The target is a DUF4939 domain-containing protein from Austropuccinia psidii MF-1, or possibly one domain of it.

Target sequence: MGQLAQAVSSRDNSRAPECKNPSMKAPDSFDGTQAHKLRGFIQSCQLIFYNNPETFFSDRKKVLYSTSFLTGRSEKWIEPYLSNISNEDLSYPLNNWKLFETQSFTLFVNPNEVRKAG

Starting antibody Fv, numbered sequentially along each chain: VH: EVQLVESGGGLVQPGGSLRLSCAASGFTLNDDEIHWVRQAPGKGLEWVARIDLENGSTRYADSVKGRFTISADTSKNTAYLQMNSLRAEDTAVYYCSRLLFPNPGGLGVWGQGTLVTVSS VL: DIQMTQSPSSLSASVGDRVTITCRASQDFSGLVAWYQQKPGKAPKLLIYSNRRLQSGVPSRFSGSRSGTDFTLTISSLQPEDFATYYCQQGDEPPTTFGQGTKVEIK

The two are predicted to dock like this:
Amino acid sequence: MGQLAQAVSSRDNSRAPECKNPSMKAPDSFDGTQAHKLRGFIQSCQLIFYNNPETFFSDRKKVLYSTSFLTGRSEKWIEPYLSNISNEDLSYPLNNWKLFETQSFTLFVNPNEVRKAG
Amino acid sequence: EVQLVESGGGLVQPGGSLRLSCAASGFTLNDDEIHWVRQAPGKGLEWVARIDLENGSTRYADSVKGRFTISADTSKNTAYLQMNSLRAEDTAVYYCSRLLFPNPGGLGVWGQGTLVTVSS
Amino acid sequence: DIQMTQSPSSLSASVGDRVTITCRASQDFSGLVAWYQQKPGKAPKLLIYSNRRLQSGVPSRFSGSRSGTDFTLTISSLQPEDFATYYCQQGDEPPTTFGQGTKVEIK
């Protein structure tokens, strides 16, 4: 309660002032050429989702946010999926965080390591 | 064809009330965000309010908080902006707009606007 | 509490010129920026979403980028139909805020 913490209620809806989480730093871009940076990229995105669950309540919002920071090789991977952005199937990578994460690790962390899920 | 059409604007005295409507056609209002954005004559764009139709969450600009209420009636495929305690500085063209699903941060569908004039 | 300061407020340019418009955020933030074009008497039109992604139907001469707290809209070769007012918008942290606008005028 900001300025109206009283036992008697008032008509001004005297609830506590709206508190915002501190602004989060944007993730560094991931270009797909440095495998060791992928884990940090994913973790940065996940911290942002955790800090703003009102915005990131669906896997689709999480994935689309993350694709905004993909460049170079990683952008070329995701472009075909973005061209069919209206696909709402839960098995489609834009709609499924686990699948997006798993595919990114498969493609950009050790090309010979199949089945490694993040 | 996806469209938003605003209505309900007009001339109103200071302290008065007005309810704007935003009728959607070509899509169903059920799982995206509807925003109200206003533009005073000769001025820039000012965000006013939004409702997230999936969970009912609302947010307001500080300049209108406590005076304006955004809502939707999904059975009528229409969003509303109830404006109370109107002031001269509320004079503007009011646009409703739809957040481009599934892209956060972009208002991809706009109505043509409805003029609200608050004048004594 | 992210303020978007847009510059310049106006510019004059000729057809064929490269035009750059900048919005600066008051602090680093995790959010995304959209860009709009508005012609007199018309509703705004979305050009760029998610910092750099081109909206369907928008010509490829438009591009967006982010560097730190600076967000940039570039028109690579200005065309007669591009004379308009342009706005940036941050859409991640309510209250959502627009830049003040940049009017692009014919020289």
């Amino acid at each position: 309660m900001g300025q109206l913490a009283q036992a008697v209620s008032s008509r001004d809806n005297s609830r506590a002032p709206e508190c915002k989480n501190p602004s989060m730093k944007a993730p560094d871009s991931f270009d797909g050429t440095q495998a060791h940076k992928l884990r940090g990229f994913i973790q940065s995105c996940q911290l942002i989702f955790y800090n703003n669950p009102e915005t990131f309540f669906s896997d689709r919002k999480k994935v689309l946010y993350s694709t905004s920071f993909l460049t170079g090789r990683s952008e070329k991977w995701i472009e075909p999926y973005l061209s069919n952005i209206s696909n709402e199937d839960l098995s489609y990578p834009l709609n499924n965080w686990k699948l997006f994460e798993t595919q990114s690790f498969t493609l950009f962390v050790n090309p010979n390591e199949v089945r490694k899920a993040g | 064809e996806v469209q938003l059409v605003e209505s309900g604007g007009g001339l109103v005295q200071p302290g008065g009330s007005l309810r704007l409507s935003c009728a959607a056609s070509g899509f169903t209002l059920n799982d995206d965000e509807i925003h109200w954005v206003r533009q005073a004559p000769g001025k820039g764009l000012e965000w006013v309010a939004r409702i997230d139709l999936e969970n009912g969450s609302t947010r307001y600009a500080d300049s209108v908080k406590g005076r304006f209420t955004i809502s939707a009636d999904t059975s009528k495929n229409t969003a509303y902006l109830q404006m109370n305690s109107l002031r001269a500085e509320d004079t503007a063209v009011y646009y409703c707009s739809r957040l481009l699903f599934p892209n956060p941060g972009g208002l991809g569908v706009w109505g043509q606007g409805t003029l609200v004039t608050v004048s004594s | 509490d992210i303020q978007m300061t847009q510059s310049p407020s106006s510019l004059s340019a000729s057809v064929g010129d490269r035009v750059t418009i900048t919005c600066r955020a008051s602090q680093d933030f995790s959010g995304l920026v959209a860009w709009y074009q508005q012609k007199p008497g018309k509703a705004p039109k979305l050009l760029i979403y998610s910092n750099r992604r081109l909206q369907s139907g928008v010509p490829s001469r438009f591009s967006g980028s982010r560097s730190g707290t600076d967000f940039t809209l570039t028109i690579s070769s200005l065309q007669p139909e591009d004379f308009a007012t342009y706005y940036c918008q941050q859409g991640d942290e309510p209250p959502t805020t627009f830049g003040q606008g940049t009017k692009v005028e014919i020289k």

All structures and binding changes described here are computed predictions, not experimental observations.

The first variant combines heavy-chain R59→K with light-chain L32→F and R53→I. R59 forms a salt bridge with target E54, L32 rests against target Y65, S68 and F69, and R53 pairs with target E75 while hydrogen bonding to the backbone of target T67. The predicted effect on binding, judged against the starting design, is a large reduction. No reliable pose emerges. Isoleucine cannot supply arginine's charge or hydrogen bonds, and phenylalanine may crowd the leucine's site, but the mutations cannot be judged separately.

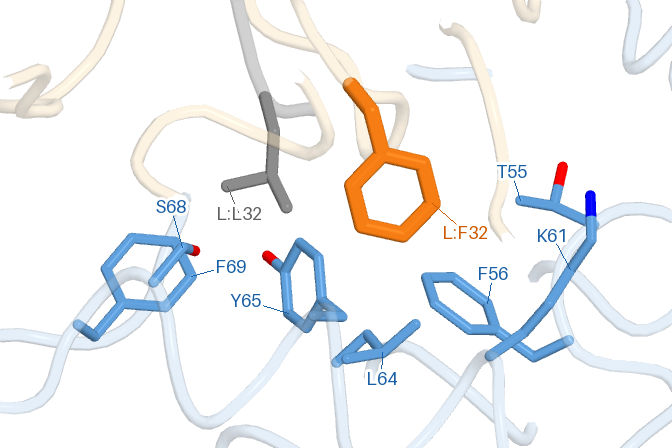
Light-chain L32→F near target Y65, S68 and F69, with the old side chain in gray, the new one in orange and target residues in blue. Dashes in these pictures mark polar contacts in a single prediction; the text follows the consensus of the predictions, so the two can differ.

The next variant makes heavy-chain F101→L and light-chain R52→H. F101 only grazes target R60, whereas R52 forms a salt bridge with target E75 and hydrogen bonds to the backbone of target S68 and L70. According to the model, the pair appears to be neutral for binding, so the starting design stays. The pose shifts, with L101 against target I85 and H52 against target S68. Either the R52 salt bridge is dispensable or the new packing offsets its loss.

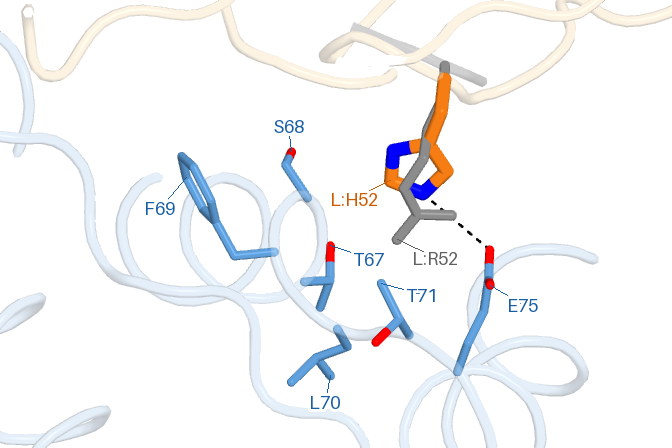
Light-chain R52→H beside target S68, L70 and E75.

Heavy-chain R50→K and P102→S follow. R50 pairs with target E54, and P102 lies against target L64 and I85. For this variant, predicted binding holds about steady, and neither mutation is kept. K50 finds no lasting partner, while S102 retains only the contact with I85. That suggests neither the R50 salt bridge nor the proline ring is essential.

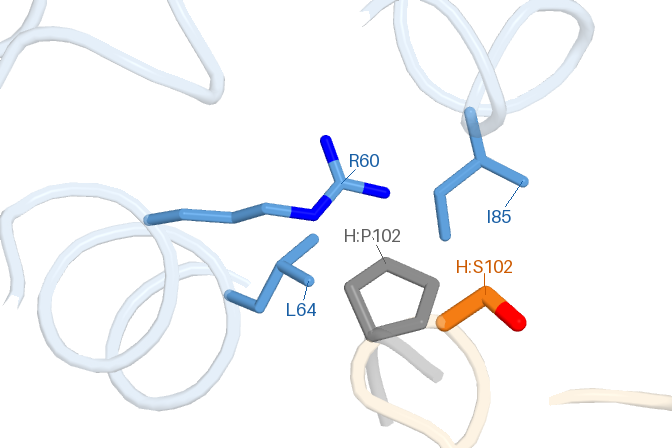
Heavy-chain P102→S near target R60, L64 and I85.

Heavy-chain F101→L returns, now with light-chain D92→L and E93→L in CDR-L3. F101 brushes target R60, D92 scarcely reaches target N52, and E93 hydrogen bonds to target S23. If you make these mutations, predicted binding goes up, and this becomes the best design so far. In a shifted pose, L92 packs against target T55 and Y65, L93 meets target N52 and T55, and L101 just touches target I85. Leucines probably suit this uncharged patch because they cover its surface without the cost of stripping water from a carboxylate. F101→L was part of a neutral variant earlier, which points toward the light-chain pair without proving it.

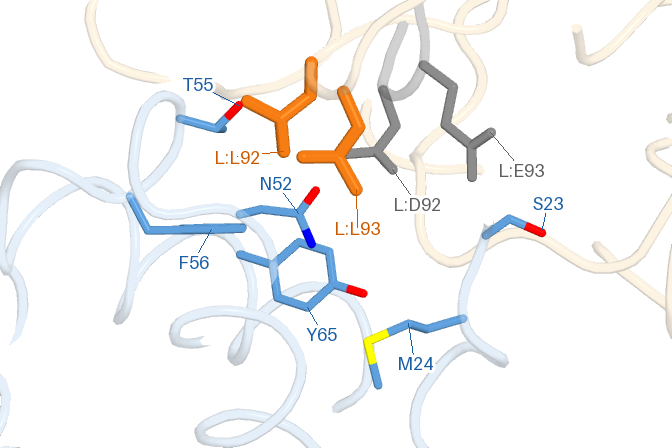
Light-chain D92→L and E93→L among target S23, N52, T55, F56 and Y65.

On this new background come light-chain R52→K and R53→G. Both arginines form salt bridges with target E75, and they hydrogen bond to the target backbone at L70 and T67, respectively. The modelled interface after these mutations is plausibly far less stable than in the best design so far. The model cannot place the antibody with confidence. Since histidine was tolerated at position 52, the likelier cause is glycine at 53, which removes the side chain and may loosen the loop.

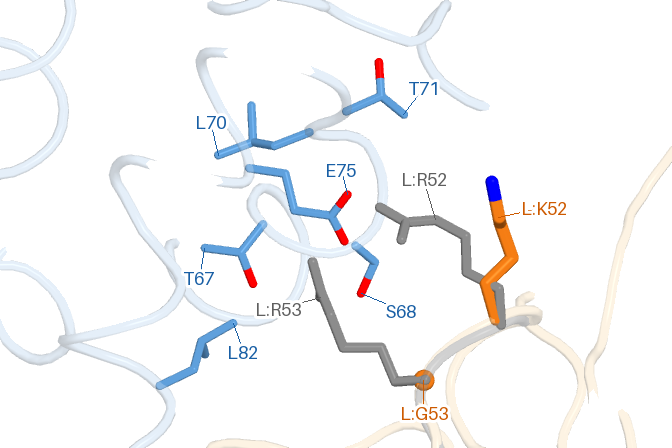
Light-chain R52→K and R53→G near target T67, L70 and E75, with the variant laid onto the earlier design's pose.

Another variant joins heavy-chain N55→L to light-chain D28→N and L32→F. N55 hydrogen bonds to the backbone of target E54 and leans on target F57. D28 skims target S23 and M24, and L32 sits against target Y65, S68 and F69. The predicted affinity, set against the best design so far, comes out far behind. There is no dependable structure to inspect. Leucine cannot make the N55 hydrogen bond, and L32→F has now appeared in two steep declines, so either could be responsible.

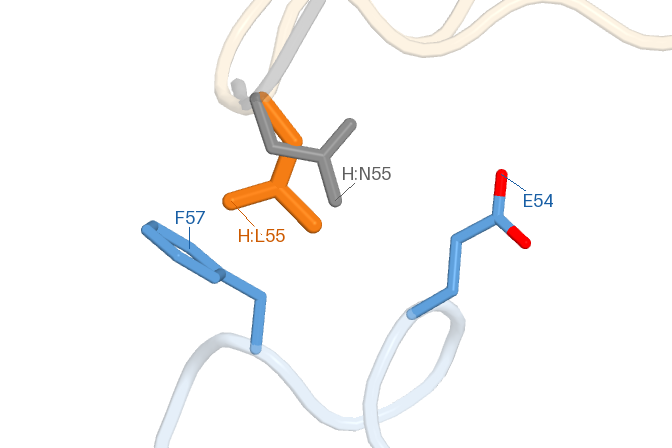
Heavy-chain N55→L beside target E54 and F57, with the variant superimposed on the earlier design's pose.

Light-chain D28→Q, F29→T and S30→R rewrite a stretch of CDR-L1. D28 and F29 lightly touch target S23 and M24, with F29 also near target A26. S30 nestles against target M24 and I48, shares a backbone-to-backbone hydrogen bond with M24, and bonds through its backbone to target Y65. The computed effect on binding is a reduction, and the variant is set aside. The pose moves, Q28 packs on target K25, and T29 stays marginal. R30 contacts target M24, K25 and I48 and keeps the Y65 bond, but the backbone pairing with M24 disappears. Elsewhere, light-chain R53 gains a hydrogen bond to target T67 and heavy-chain P102 leaves target R60. The bulky arginine may keep the two backbones from meeting.

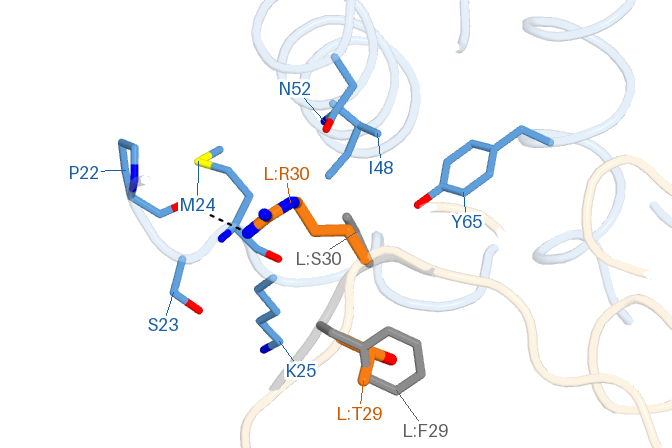
Light-chain S30→R and F29→T near target S23, M24, K25, I48 and Y65.

Next are heavy-chain E54→T and light-chain R53→S and L93→Y. The antibody's E54 rests on target F57, R53 holds target T67 and E75, and L93 lies against target N52 and T55. In the calculation, these mutations appear to compromise binding severely. The pose is too uncertain to read. Serine is probably too short, and lacks the charge, to stand in for R53, though the other mutations may contribute.

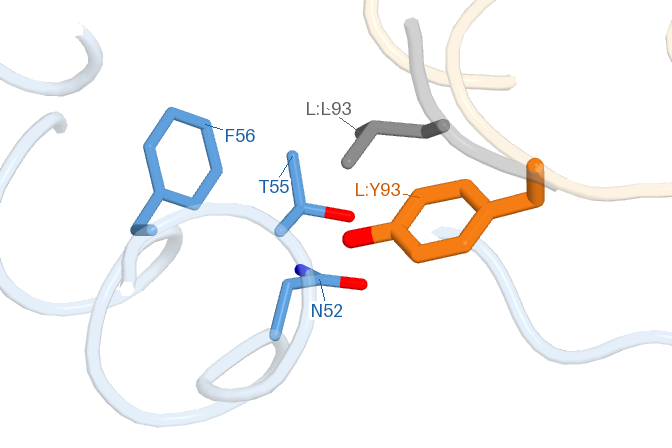
Light-chain L93→Y near target N52, T55 and F56, with the variant placed on the earlier design's pose.

Heavy-chain E33→D, N55→D and P102→A are then tried together. E33 forms a salt bridge with target K61, N55 contacts target F57 and the backbone of target E54, and P102 packs against target R60, L64 and I85. For this combination, predicted binding is much lower. No trustworthy pose is found. Aspartate at 55 cannot donate the amide's hydrogen bond and brings a negative charge near target E54, while the shorter D33 may fall short of K61. Serine was tolerated at 102, making the alanine a less likely cause.

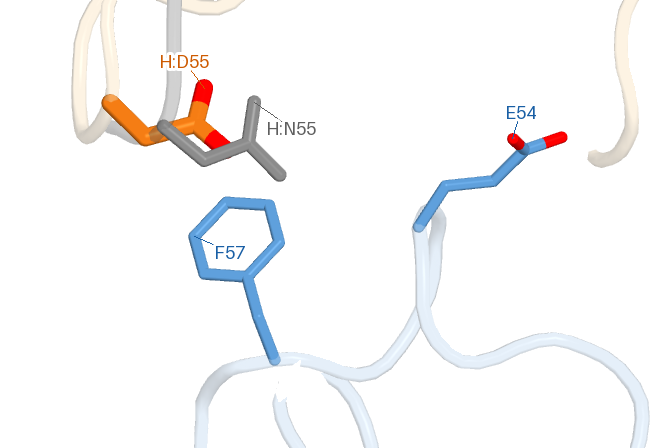
Heavy-chain N55→D beside target E54 and F57.

Light-chain R52→H is revisited with heavy-chain D31→N and light-chain T96→S. R52 engages target E75 and the backbone of target L70, while D31 and T96 have no consistent target contact. If you make these mutations, modelled binding goes up, and all are carried into the new best design so far. H52 settles against target S68, and N31 and S96 remain out of contact. Heavy-chain R50 loses its salt bridge with target E54, and light-chain L93 leaves target N52. These contacts do not explain the gain, especially as R52→H was part of a neutral variant before.

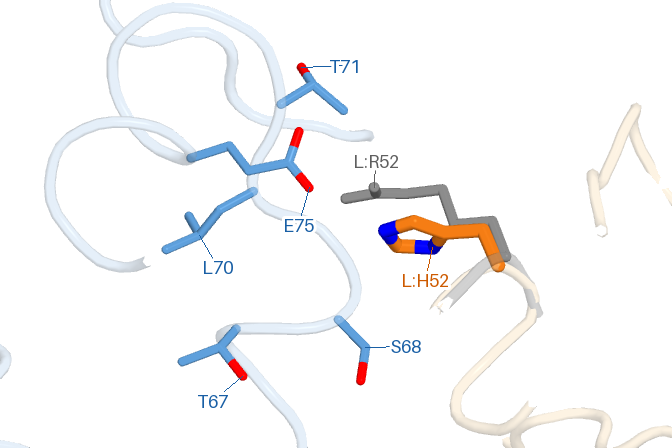
Light-chain R52→H near target T67, S68, L70 and E75.

Light-chain D28→V and R53→Q come next. D28 is only at the edge of target M24, whereas R53 still bonds to target E75 and the T67 backbone. The resulting interface is, by prediction, plausibly much less stable. The model settles on no convincing pose. Glutamine can donate hydrogen bonds but is shorter and uncharged, which suggests that position 53 needs arginine's reach and charge. A contribution from V28 cannot be excluded.

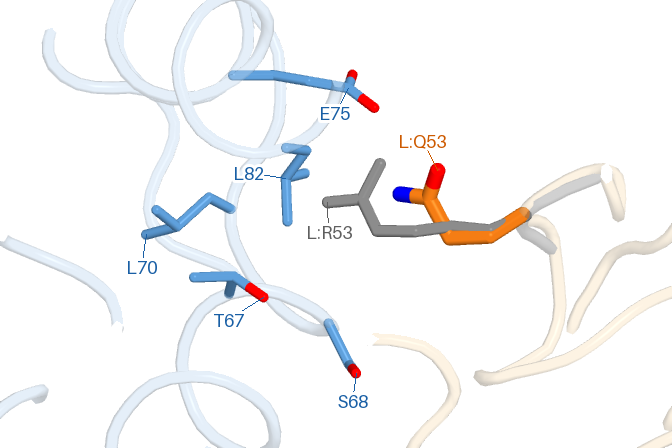
Light-chain R53→Q near target T67 and E75, with the variant overlaid on the earlier design's pose.

The following variant carries heavy-chain R50→D and P104→R plus light-chain S50→L. R50 now only grazes target E54 and T55, P104 lies on target Y65, and S50 hydrogen bonds to target S68. Its computed affinity comes out far behind the best design so far. The pose shifts, and D50 has no stable contact. R104 packs on target L64 and hydrogen bonds to target T67, while L50 touches S68 without the hydrogen bond. Heavy-chain D52 gains contact with target F57, but heavy-chain R59 loses its salt bridge with target E54 and light-chain R53 loses the T67 backbone. D50 may repel target E54, and the larger side chains may displace established contacts.

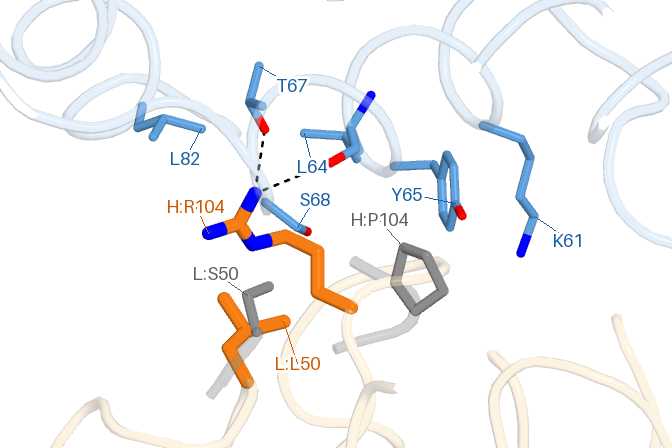
Heavy-chain P104→R and light-chain S50→L around target L64, Y65, T67 and S68.

Light-chain S30→T, H52→I and R53→I are tested together. S30 contacts target M24, I48 and Y65, H52 rests on target S68, and R53 holds target T67 and E75. The predicted effect on binding is a large reduction. The placement of the antibody is unresolved. As with every other variant that replaces R53, losing its polar contacts is a likely cause, and branched side chains at 30 and 52 may also fit poorly.

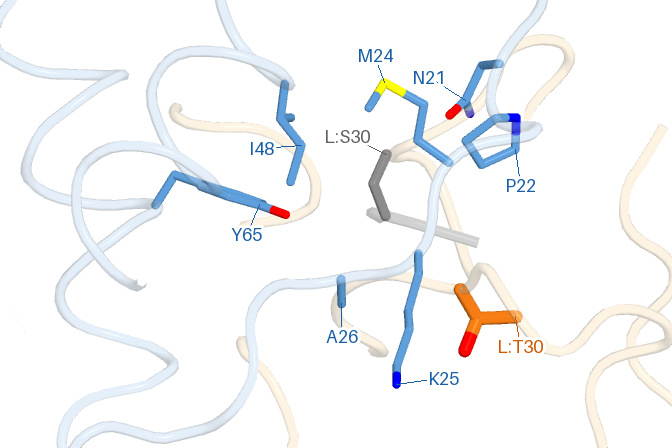
Light-chain S30→T near target M24, I48 and Y65, with the variant laid onto the earlier design's pose.

Light-chain S30→F is paired with L93→I. S30 pairs with the backbone of target M24 and contacts target I48 and Y65, while L93 now lies on target T55 and F56. In the model, this pair appears to compromise binding, so it is not kept. F30 gives up the serine's contacts and merely brushes target A26. I93 packs against target N52 and F56, and light-chain R66 gains a hydrogen bond to the backbone of target P27. Because I93 still packs, the likelier problem is a ring too large for the serine's site.

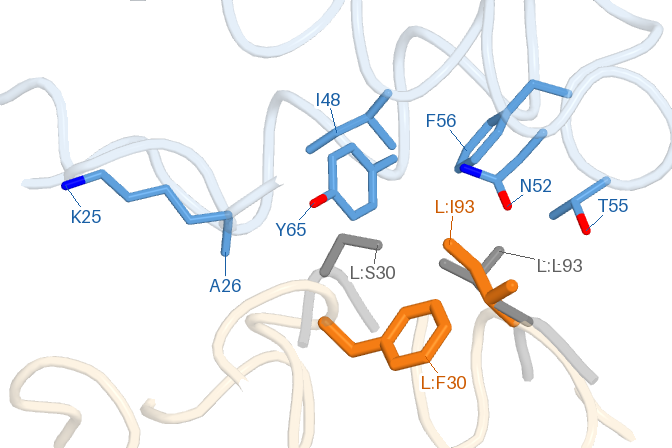
Light-chain S30→F and L93→I among target A26, I48, N52, F56 and Y65.

Heavy-chain L99→Q and P102→V alter CDR-H3. L99 barely reaches target K61, and P102 now makes only glancing contact with target R60, K61 and L64. For this variant, predicted binding is higher than for the best design so far, and both mutations are kept. V102 packs against target I85, while Q99 has no persistent contact. Elsewhere in the heavy chain, R50 regains its salt bridge with target E54, D52 meets target F57, and L101 packs on target R60. Valine is a natural nonpolar partner for isoleucine, but S102 also touched I85 in a neutral variant, so a repositioned loop may matter as much.

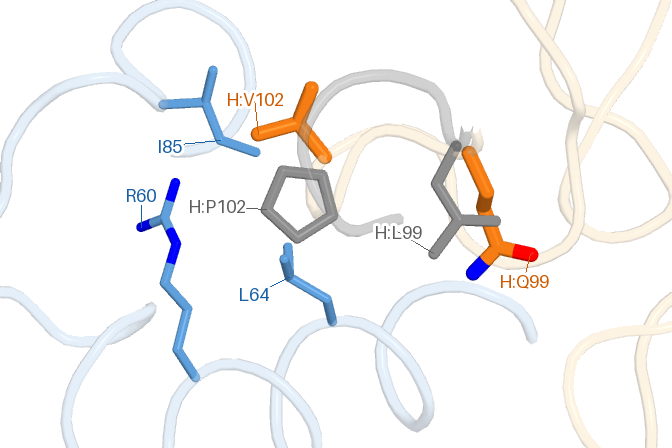
Heavy-chain P102→V and L99→Q with target R60, L64 and I85, the old binder laid onto the new pose.

This is the best design overall, with a confidently modelled interface and predicted binding far better than at the start. It carries heavy-chain D31→N, L99→Q, F101→L and P102→V, and light-chain R52→H, D92→L, E93→L and T96→S.

Final sequence: VH: EVQLVESGGGLVQPGGSLRLSCAASGFTLNNDEIHWVRQAPGKGLEWVARIDLENGSTRYADSVKGRFTISADTSKNTAYLQMNSLRAEDTAVYYCSRQLLVNPGGLGVWGQGTLVTVSS VL: DIQMTQSPSSLSASVGDRVTITCRASQDFSGLVAWYQQKPGKAPKLLIYSNHRLQSGVPSRFSGSRSGTDFTLTISSLQPEDFATYYCQQGLLPPSTFGQGTKVEIK

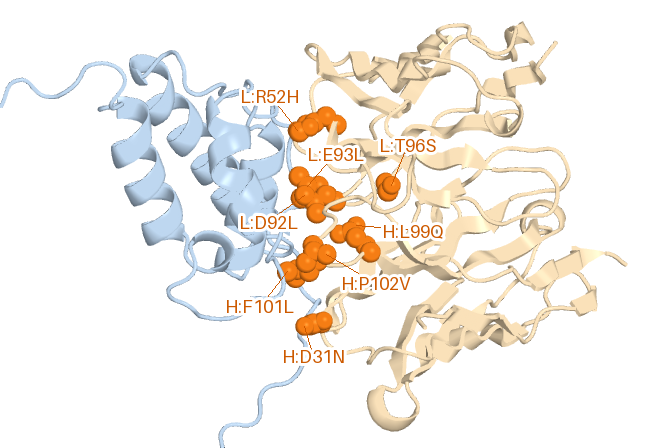
The whole final complex, with the target in pale blue, the binder in pale orange and side chains that differ from the start as orange spheres.

For this target, the predictions favor polar anchors surrounded by medium-sized nonpolar side chains, although no mutation was tested alone. The clearest anchor is light-chain R53, whose long, positive side chain reaches target E75 and the T67 backbone. Light-chain S30 is best left small, so the loop can pair with the backbone of target M24. Beside target S68, light-chain S50 supplies a hydrogen bond and position 52 accepts histidine. On the heavy chain, the favored arrangement has R50 and R59 facing target E54, N55 bonding to that residue's backbone, and an acid near target K61, which is D52 in the final model.

For packing, the predictions favor light-chain leucines at 32, against target Y65, S68 and F69, and at 92 and 93, across target N52, T55, F56 and Y65. Heavy-chain L101, V102 and P104 cover target R60, K61, L64 and I85. The changes to avoid are replacing light-chain R53, enlarging light-chain S30 or L32, removing the heavy-chain N55 amide, and adding acidic side chains next to target E54.